Side-chain replacements in a minibinder against a Desulfovibrio zinc protease

The target was a zinc protease from Desulfovibrio.

Target sequence: MKFSALGGLVVVVPAGFDTSRVPEIVDGKRAWIARVARRLMPRMNRMESEPELPDTVMLRAAGKTVRVVYAFSVRPFSVREKDDILELCGRYDAARVHAVLRDWLRHRARHVLVPMLLSLAKEYRISVQAVHIRLQRSRWGSCSAAGSINLNARLLFLPEELARYVCAHELAHRVYHNHSPAFWAHLESLMPGAGRLDRELRDAGDFVPRWAFVPAE

Starting binder sequence: SMSPWMETLVRAFEVAWQLAVTHGLNPEQEDKLEEFLAGLLRRLHNGEKIPFETAKRELIRYYREKIA

Folding the sequences together gives this model.
């Protein structure tokens, strides 16, 4: 294995490789990897700049922004919410704050998303066995064979139209249990533009703050 | 000093670049490596704790199964 330094990077090549060609190959592939880095830079920048403890929480699906206020003291930790202000007081660290915010998010999500789903279910004339609010690392929602629908609390961060789309998508699974052409035709009949909304959902994780993702376990 | 997710991502970029140089990958193969890196970034953004050694093993497996 041979090494050479080009622009501060160490290049490892197989034994017997013609090293006279390394600069040209490296330069071509350097341009490629730089383009990949630039494509991914916006998300990397958001991850770097996002404050560990948020000052605001934008609940787009509810049309509300909640202000978060912190008051560090020697008193036992307490949480209070009034008039879209969430006040965290006492002794805390980032992990404690994030756990509290995730639990609070689940409670707010139940009051917004359950009525949203049930209103659509009534409009579409689709029966629902139960609705549960979860906070999971993946999936925006799911529908069981028995008709129980799970919705992810992170839907609160999405524009209302996208949150409604996820509700409609899970309701459509009460009629079609897979993603066949019949499923998509049905979903389009329930909510025109479903195909566009499904494509927009691919990047909807960009709306979600890092504290709202569940730690890996 | 880099954060753990930044270290994993930067070192995974270096491995992907090394594979492309070593094997003279064509644009289609480069696109597949790019999609792996984009997926890795999404997982890191979603809060997955992925050490570099894990990301490296996954990248090499992906290369063997989907690219090579």
């Amino acid at each position: 294995m041979k090494f050479s330094a080009l622009g501060g990077l160490v290049v490892v090549v197989p034994a017997g490789f013609d090293t006279s060609r390394v600069p040209e190959i490296v330069d071509g592939k350097r341009a490629w990897i730089a383009r990949v880095a630039r494509r991914l830079m916006p998300r990397m920048n958001r991850m770097e700049s996002e404050p560990e403890l948020p000052d605001t929480v934008m609940l787009r699906a509810a049309g509300k922004t909640v202000r978060v206020v912190y008051a560090f003291s020697v008193r036992p930790f307490s949480v209070r919410e009034k008039d879209d202000i969430l006040e965290l007081c006492g002794r805390y660290d980032a992990a404690r704050v994030h756990a509290v915010l995730r639990d609070w998010l689940r409670h707010r999500a139940r009051h917004v998303l359950v009525p949203m789903l049930l209103s659509l279910a009534k409009e579409y004339r689709i029966s629902v066995q139960a609705v549960h609010i979860r906070l999971q690392r993946s999936r925006w929602g799911s529908c069981s064979a028995a008709g129980s629908i799970n919705l992810n609390a992170r839907l609160l961060f999405l524009p209302e139209e996208l949150a409604r789309y996820v509700c409609a998508h899970e309701l459509a699974h009460r009629v079609y249990h897979n993603h066949s052409p019949a499923f998509w035709a049905h979903l389009e009949s329930l909510m025109p533009g479903a195909g566009r909304l499904d494509r927009e959902l691919r990047d909807a994780g960009d709306f979600v703050p890092r504290w709202a993702f569940v730690p890996a376990e | 000093s880099m954060s753990p997710w930044m270290e994993t991502l930067v070192r995974a970029f270096e491995v992907a670049w090394q594979l492309a140089v070593t094997h003279g990958l064509n644009p289609e193969q480069e696109d597949k490596l790019e999609e792996f890196l984009a997926g890795l970034l999404r997982r890191l953004h979603n809060g997955e704790k992925i050490p570099f050694e894990t990301a490296k093993r996954e990248l090499i497996r992906y290369y063997r199964e989907k690219i090579a």

All structures and binding effects reported here were predicted by computation, not measured.

1. Judged against the starting design, Trp5Leu/Gly47Ile conferred greatly diminished predicted binding. Binder Trp5, in helix 1, had rested on target Met44, Met47 and Glu48, while loop residue Gly47 had only grazed target Phe213 and Ala216. The variant could not be placed reliably on the target. A branched side chain may have strained the glycine loop, but neither replacement was tested alone.

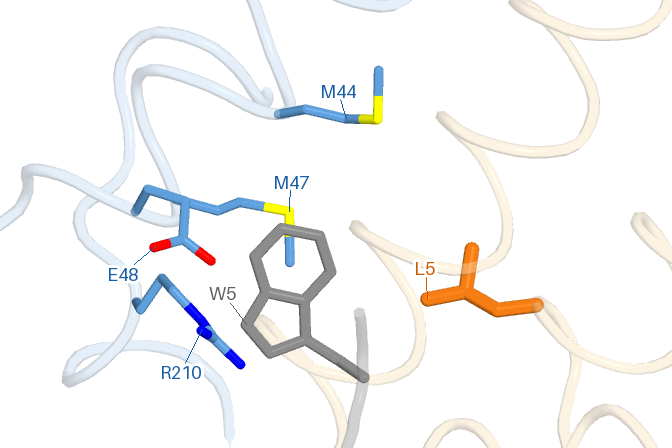
Trp5Leu, laid onto the earlier design's pose, with the old side chain gray, the new one orange and target Met44, Met47, Glu48 and Arg210 blue. Dashes in these pictures mark polar contacts in a single prediction; a bond that most other predictions lack is treated as absent in the text.

2. Given Gln18Ile/Glu34Ile, modelled binding dropped sharply. Binder Gln18 in helix 1 had scarcely reached target Val10 and Val12, whereas Glu34 in helix 2 had lain against target Val36 and formed a salt bridge with Arg39. Isoleucine cannot pair with arginine, but with no dependable pose the loss could not be assigned to either position.

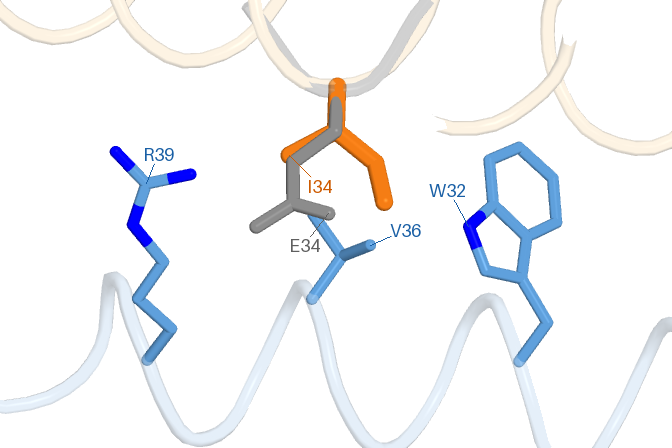
Glu34Ile, laid onto the earlier design's pose, with target Trp32, Val36 and Arg39.

3. Trp5Asp/Trp17Phe/Glu30Lys was computed to be unfavorable for binding. Besides removing the Trp5 ring, it shrank binder Trp17, which had nestled among target Leu9, Lys29, Arg30 and Ile33. It also reversed the charge of binder Glu30, the salt-bridge partner of target Lys29. Repulsion between the lysines was a plausible contributor, though the variant's position on the target was uncertain.

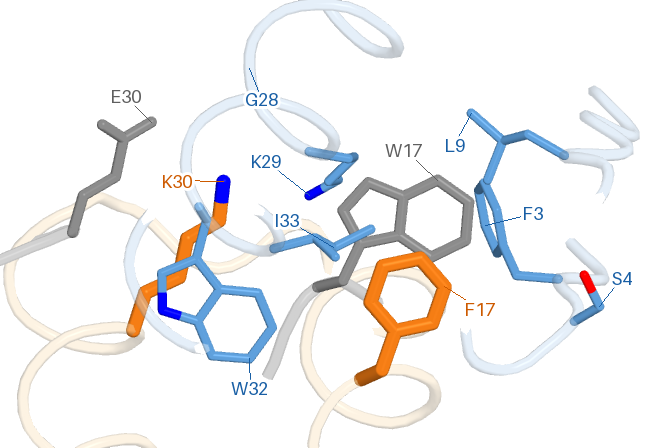
Trp17Phe and Glu30Lys with target Phe3, Ser4, Leu9, Gly28, Lys29, Trp32 and Ile33.

4. Glu30Lys/Leu41Ala in the binder was expected to lower affinity greatly. Binder Leu41, in helix 2, had packed against target Leu40, Arg43 and Met44, a surface that alanine would cover poorly. No trustworthy pose emerged, and the lost packing, the charge reversal beside target Lys29 or both could have been responsible.

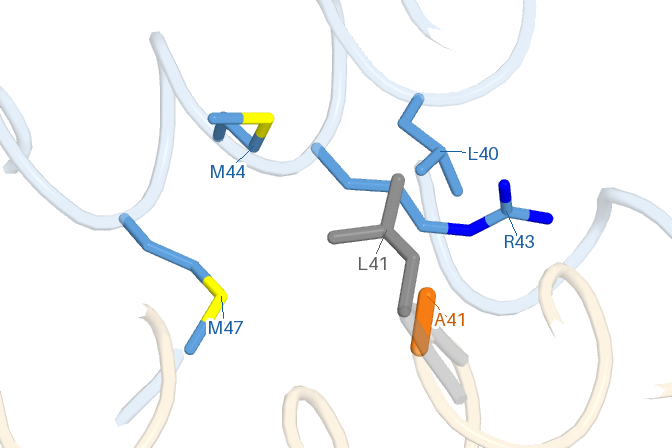
Leu41Ala with target Leu40, Arg43, Met44 and Met47.

5. The Ser3Asn variant was predicted to bind the target worse. Binder Ser3, in the loop before helix 1, had only brushed target Glu48, and the variant had no well-defined binding mode. So faint a contact did not explain the result.

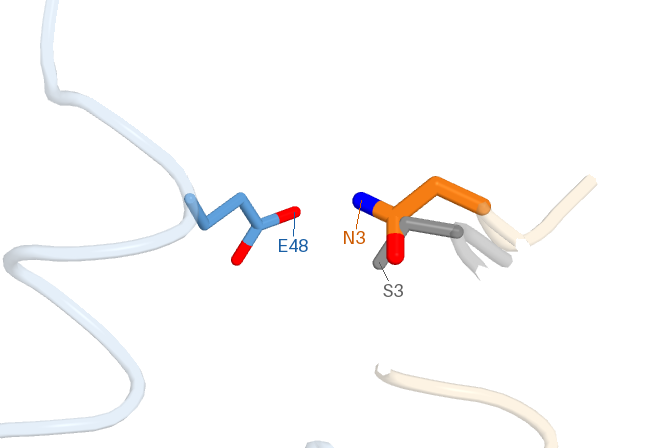
Ser3Asn with target Glu48.

6. The bottom line on Asn46Ile/Glu48Leu was much poorer predicted binding. Binder Asn46, at the end of helix 2, had leaned on target Phe213, and the binder's own Glu48, in the following loop, had lightly touched target Arg137 and Ala216. No reliable complex was obtained. This edge of the interface may prefer polar side chains to hydrophobic ones.

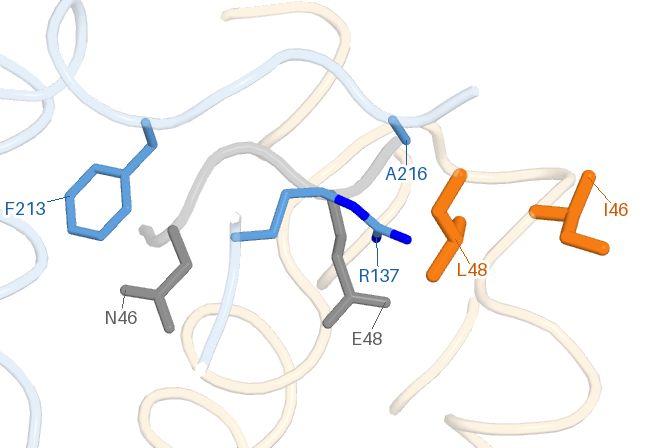
Asn46Ile/Glu48Leu, laid onto the earlier design's pose, with target Arg137, Phe213 and Ala216.

7. Judged against the starting design, still the best design so far, Asn46Glu conferred improved predicted binding. Glu46 rested on target Phe213 just as asparagine had. Elsewhere, binder Trp17 gained a hydrogen bond to the backbone of target Lys29, binder Val21 reached target Val11, and the backbone of binder His45 hydrogen-bonded to target Arg210. A negative charge may suit a region containing target Arg137, although Glu46 showed no salt bridge. The replacement was carried forward.

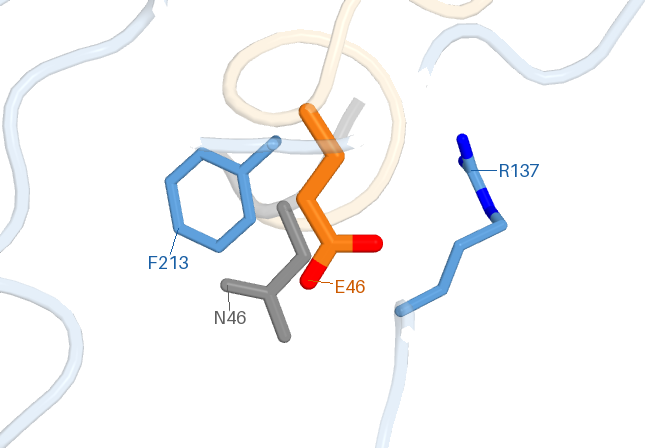
Asn46Glu with target Arg137 and Phe213.

8. Given Trp5Asp, modelled binding stayed about level with the best design so far. Position 5 gave up its packing on target Met44, Met47 and Glu48 for a salt bridge with target Arg210. Binder Ser3 gained hydrogen bonding to target Glu48 and binder Met6 met target Met44, while binder Trp17 lost its hydrogen bond to target Lys29. Gains and losses appeared to cancel, suggesting that the ring at position 5 was dispensable. The replacement was not kept.

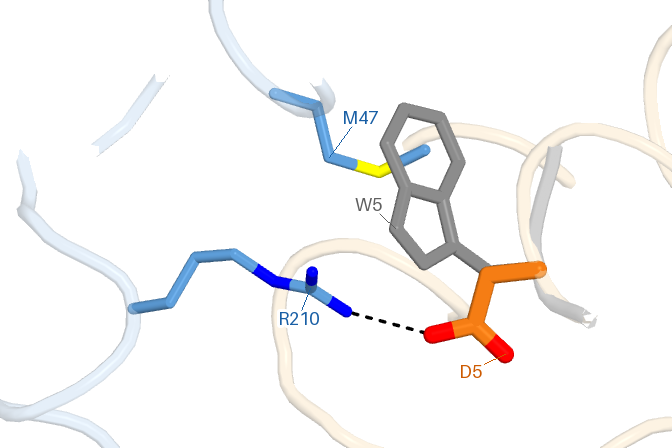
Trp5Asp, with the old binder laid onto the new pose, beside target Met47 and Arg210.

9. Leu41Phe was unfavorable for predicted binding. The phenylalanine still touched target Arg43 and Met44, but exchanged target Leu40 for Met47. Farther away, binder Trp17 lost its hydrogen bond to target Lys29 and its packing on Arg30, and binder Val21 left target Val11. The larger ring may have shifted the binder in a way that new contacts near its N-terminus did not offset. Leucine was retained.

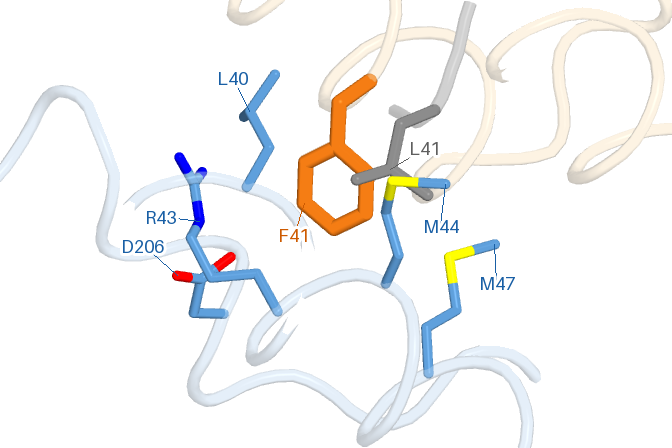
Leu41Phe with target Leu40, Arg43, Met44, Met47 and Asp206.

10. Trp5Tyr/Glu30Val/Glu34Ile was expected to lower affinity by a wide margin. It removed the helix 2 glutamates that had paired with target Lys29 and Arg39, and no credible pose remained. Since binder position 5 had tolerated even aspartate, tyrosine seemed a less likely cause than the loss of these acids or the arrival of beta-branched residues, which fit helices less well.

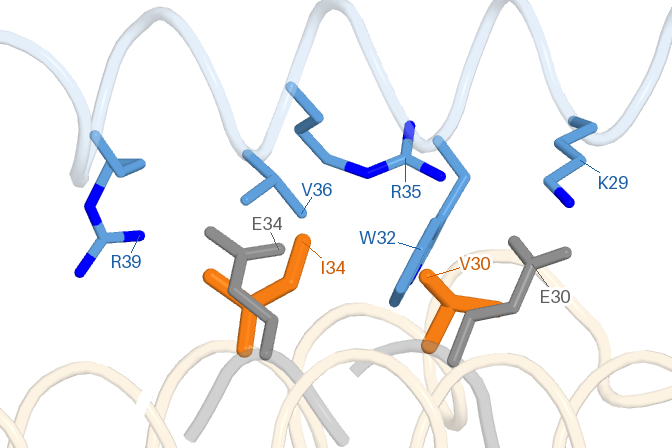
Glu34Ile and Glu30Val with target Lys29, Trp32, Arg35, Val36 and Arg39.

11. The Glu34Asp variant bound the target worse in the prediction. Aspartate preserved both the contact with target Val36 and the salt bridge with Arg39. Binder Phe13, however, came away from target Ala37 and Leu40, and binder Trp17 lost its hydrogen bond to target Lys29 while picking up Val11 and Trp32. Holding the salt bridge with a shorter side chain may have pulled the binder out of position. Glutamate stayed.

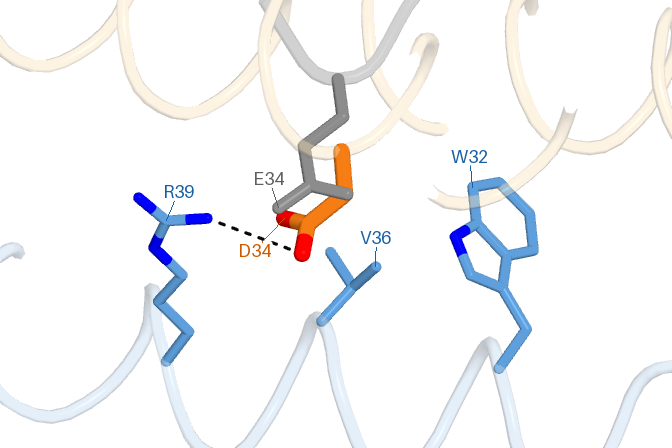
Glu34Asp with target Trp32, Val36 and Arg39.

12. The net result of Trp5Asn/Met6Lys was improved predicted binding. Asn5 only skimmed the target residues that tryptophan had covered. Position 6, previously against target Glu48, now lay along target Met41 and Met44 and hydrogen-bonded to Asn45, as lysine's long stem and polar tip allow. Binder Val10 also reached target Met41 and binder Ser3 bonded to target Glu48, although hydrogen bonds to target Lys29, Arg43 and Arg210 were lost. Neither replacement could be credited alone, and both were carried forward.

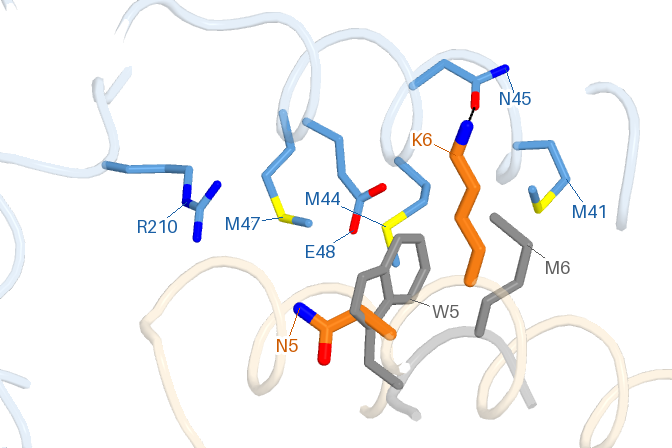
Trp5Asn/Met6Lys with target Met41, Met44, Asn45, Met47, Glu48 and Arg210.

13. Judged against the best design so far, Ala16Glu/Leu33Tyr conferred greatly diminished computed binding. Local contacts looked unchanged: binder position 16 in helix 1 remained at the fringe of target Trp32, and position 33 in helix 2 still pressed on it. Binder Gln18 gained contact with target Val12, but binder Lys6 and Val10 left target Met41, and the bond to target Asn45 disappeared. Extra bulk and polarity beside Trp32 may have tilted helix 1. Neither replacement was kept.

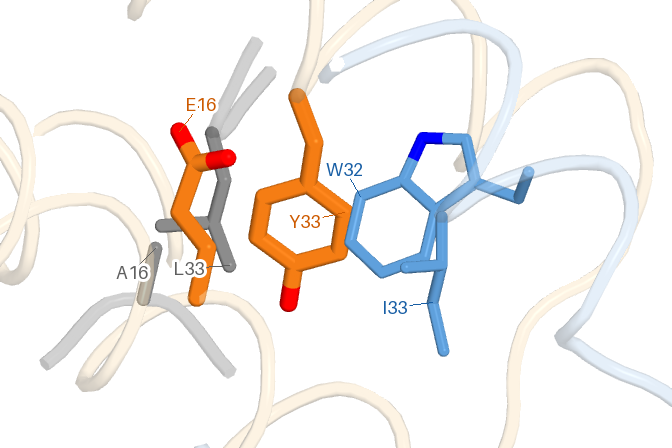
Leu33Tyr and Ala16Glu with target Trp32 and Ile33.

14. Given Phe13Tyr/Trp17Lys/Leu41Lys, predicted binding fell steeply. Binder Phe13 had sat among target Ile33, Val36, Ala37, Leu40 and Met41, with binder Trp17 and Leu41 covering neighboring stretches of the same target helix. The variant found no convincing pose. A hydroxyl and added positive charges probably suited neither this hydrophobic face nor the flanking target Lys29 and Arg43, though the individual effects were unresolved.

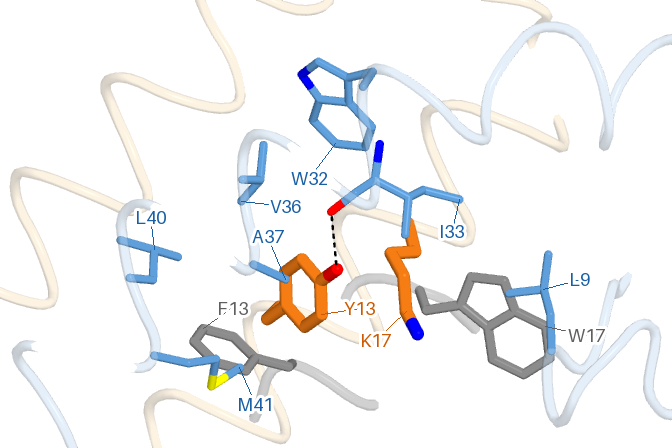
Phe13Tyr and Trp17Lys with target Leu9, Trp32, Ile33, Val36, Ala37, Leu40 and Met41.

15. Phe13Met/Glu34Ala had essentially no effect on modelled binding. Met13 held only target Ala37 and Met41, and Ala34 lost the salt bridge with target Arg39, making just glancing contact with Trp32 and Val36. Binder Trp17 regained its hydrogen bond to target Lys29 and binder Glu30 packed against that lysine, perhaps in compensation, while binder Arg42 approached the like-charged target Arg43. The salt bridge at position 34 thus seemed dispensable in this setting. The variant was not adopted.

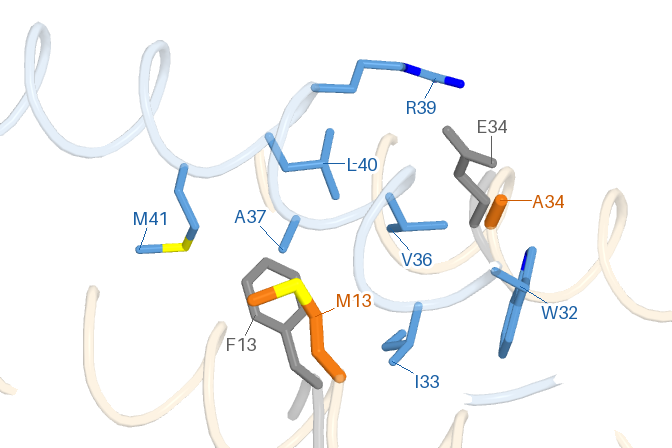
Phe13Met/Glu34Ala with target Trp32, Ile33, Val36, Ala37, Arg39, Leu40 and Met41.

16. Lys6Met/Phe13Met/Gly24Asp was expected to raise affinity. Binder loop residue Gly24 had made no lasting contact, whereas Asp24 touched target Ile25 and formed a salt bridge with Lys29. Met6 stayed on target Met41 and Met44 without the bond to Asn45, and Met13 covered target Ile33, Ala37 and Met41 but not Val36 or Leu40. The new charge pair was a plausible source of the gain, but was never isolated. All three replacements were kept.

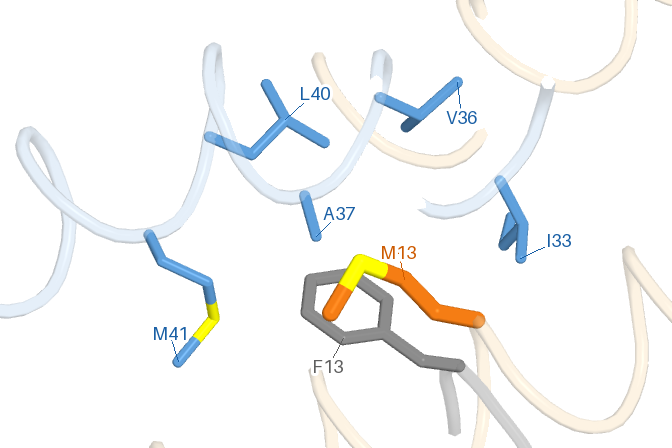
Phe13Met with target Ile33, Val36, Ala37, Leu40 and Met41.

Variant 16 was the best design overall, with a confidently modelled interface and far better predicted binding than the start. Position 6 having returned to methionine, its net changes were Trp5Asn/Phe13Met/Gly24Asp/Asn46Glu.

Final binder sequence: SMSPNMETLVRAMEVAWQLAVTHDLNPEQEDKLEEFLAGLLRRLHEGEKIPFETAKRELIRYYREKIA

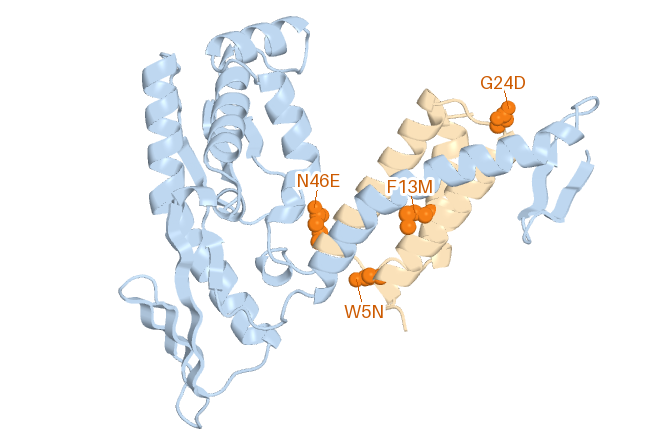
The whole final complex, with the target pale blue, the binder pale orange and the side chains that differ from the start as orange spheres.

The predictions favored a hydrophobic binder face along the target helix from Trp32 to Met44. Binder Met6, Leu9, Val10, Leu41 and Leu44 gathered around target Met41 and Met44, methionine or phenylalanine at position 13 covered target Ala37, and binder Ala20 and Leu33 met target Trp32. Binder Trp17 and Val21 extended this face to the target strand at Leu9. Leucine was preferred to phenylalanine at binder position 41, while position 5 needed no large ring.

Around that face, the favored design carried acids: binder Asp24 and Glu30 at target Lys29, Glu34 at target Arg39, and Glu46 on target Phe213. Binder position 34 preferred glutamate to aspartate, although alanine was tolerated alongside Met13, and position 3 preferred serine to asparagine. On the evidence of combined replacements only, the predictions also favored avoiding lysine at binder positions 17, 30 and 41, beta-branched residues at 30 and 34, larger polar side chains at 16 and 33, and hydrophobic replacements at 46 to 48.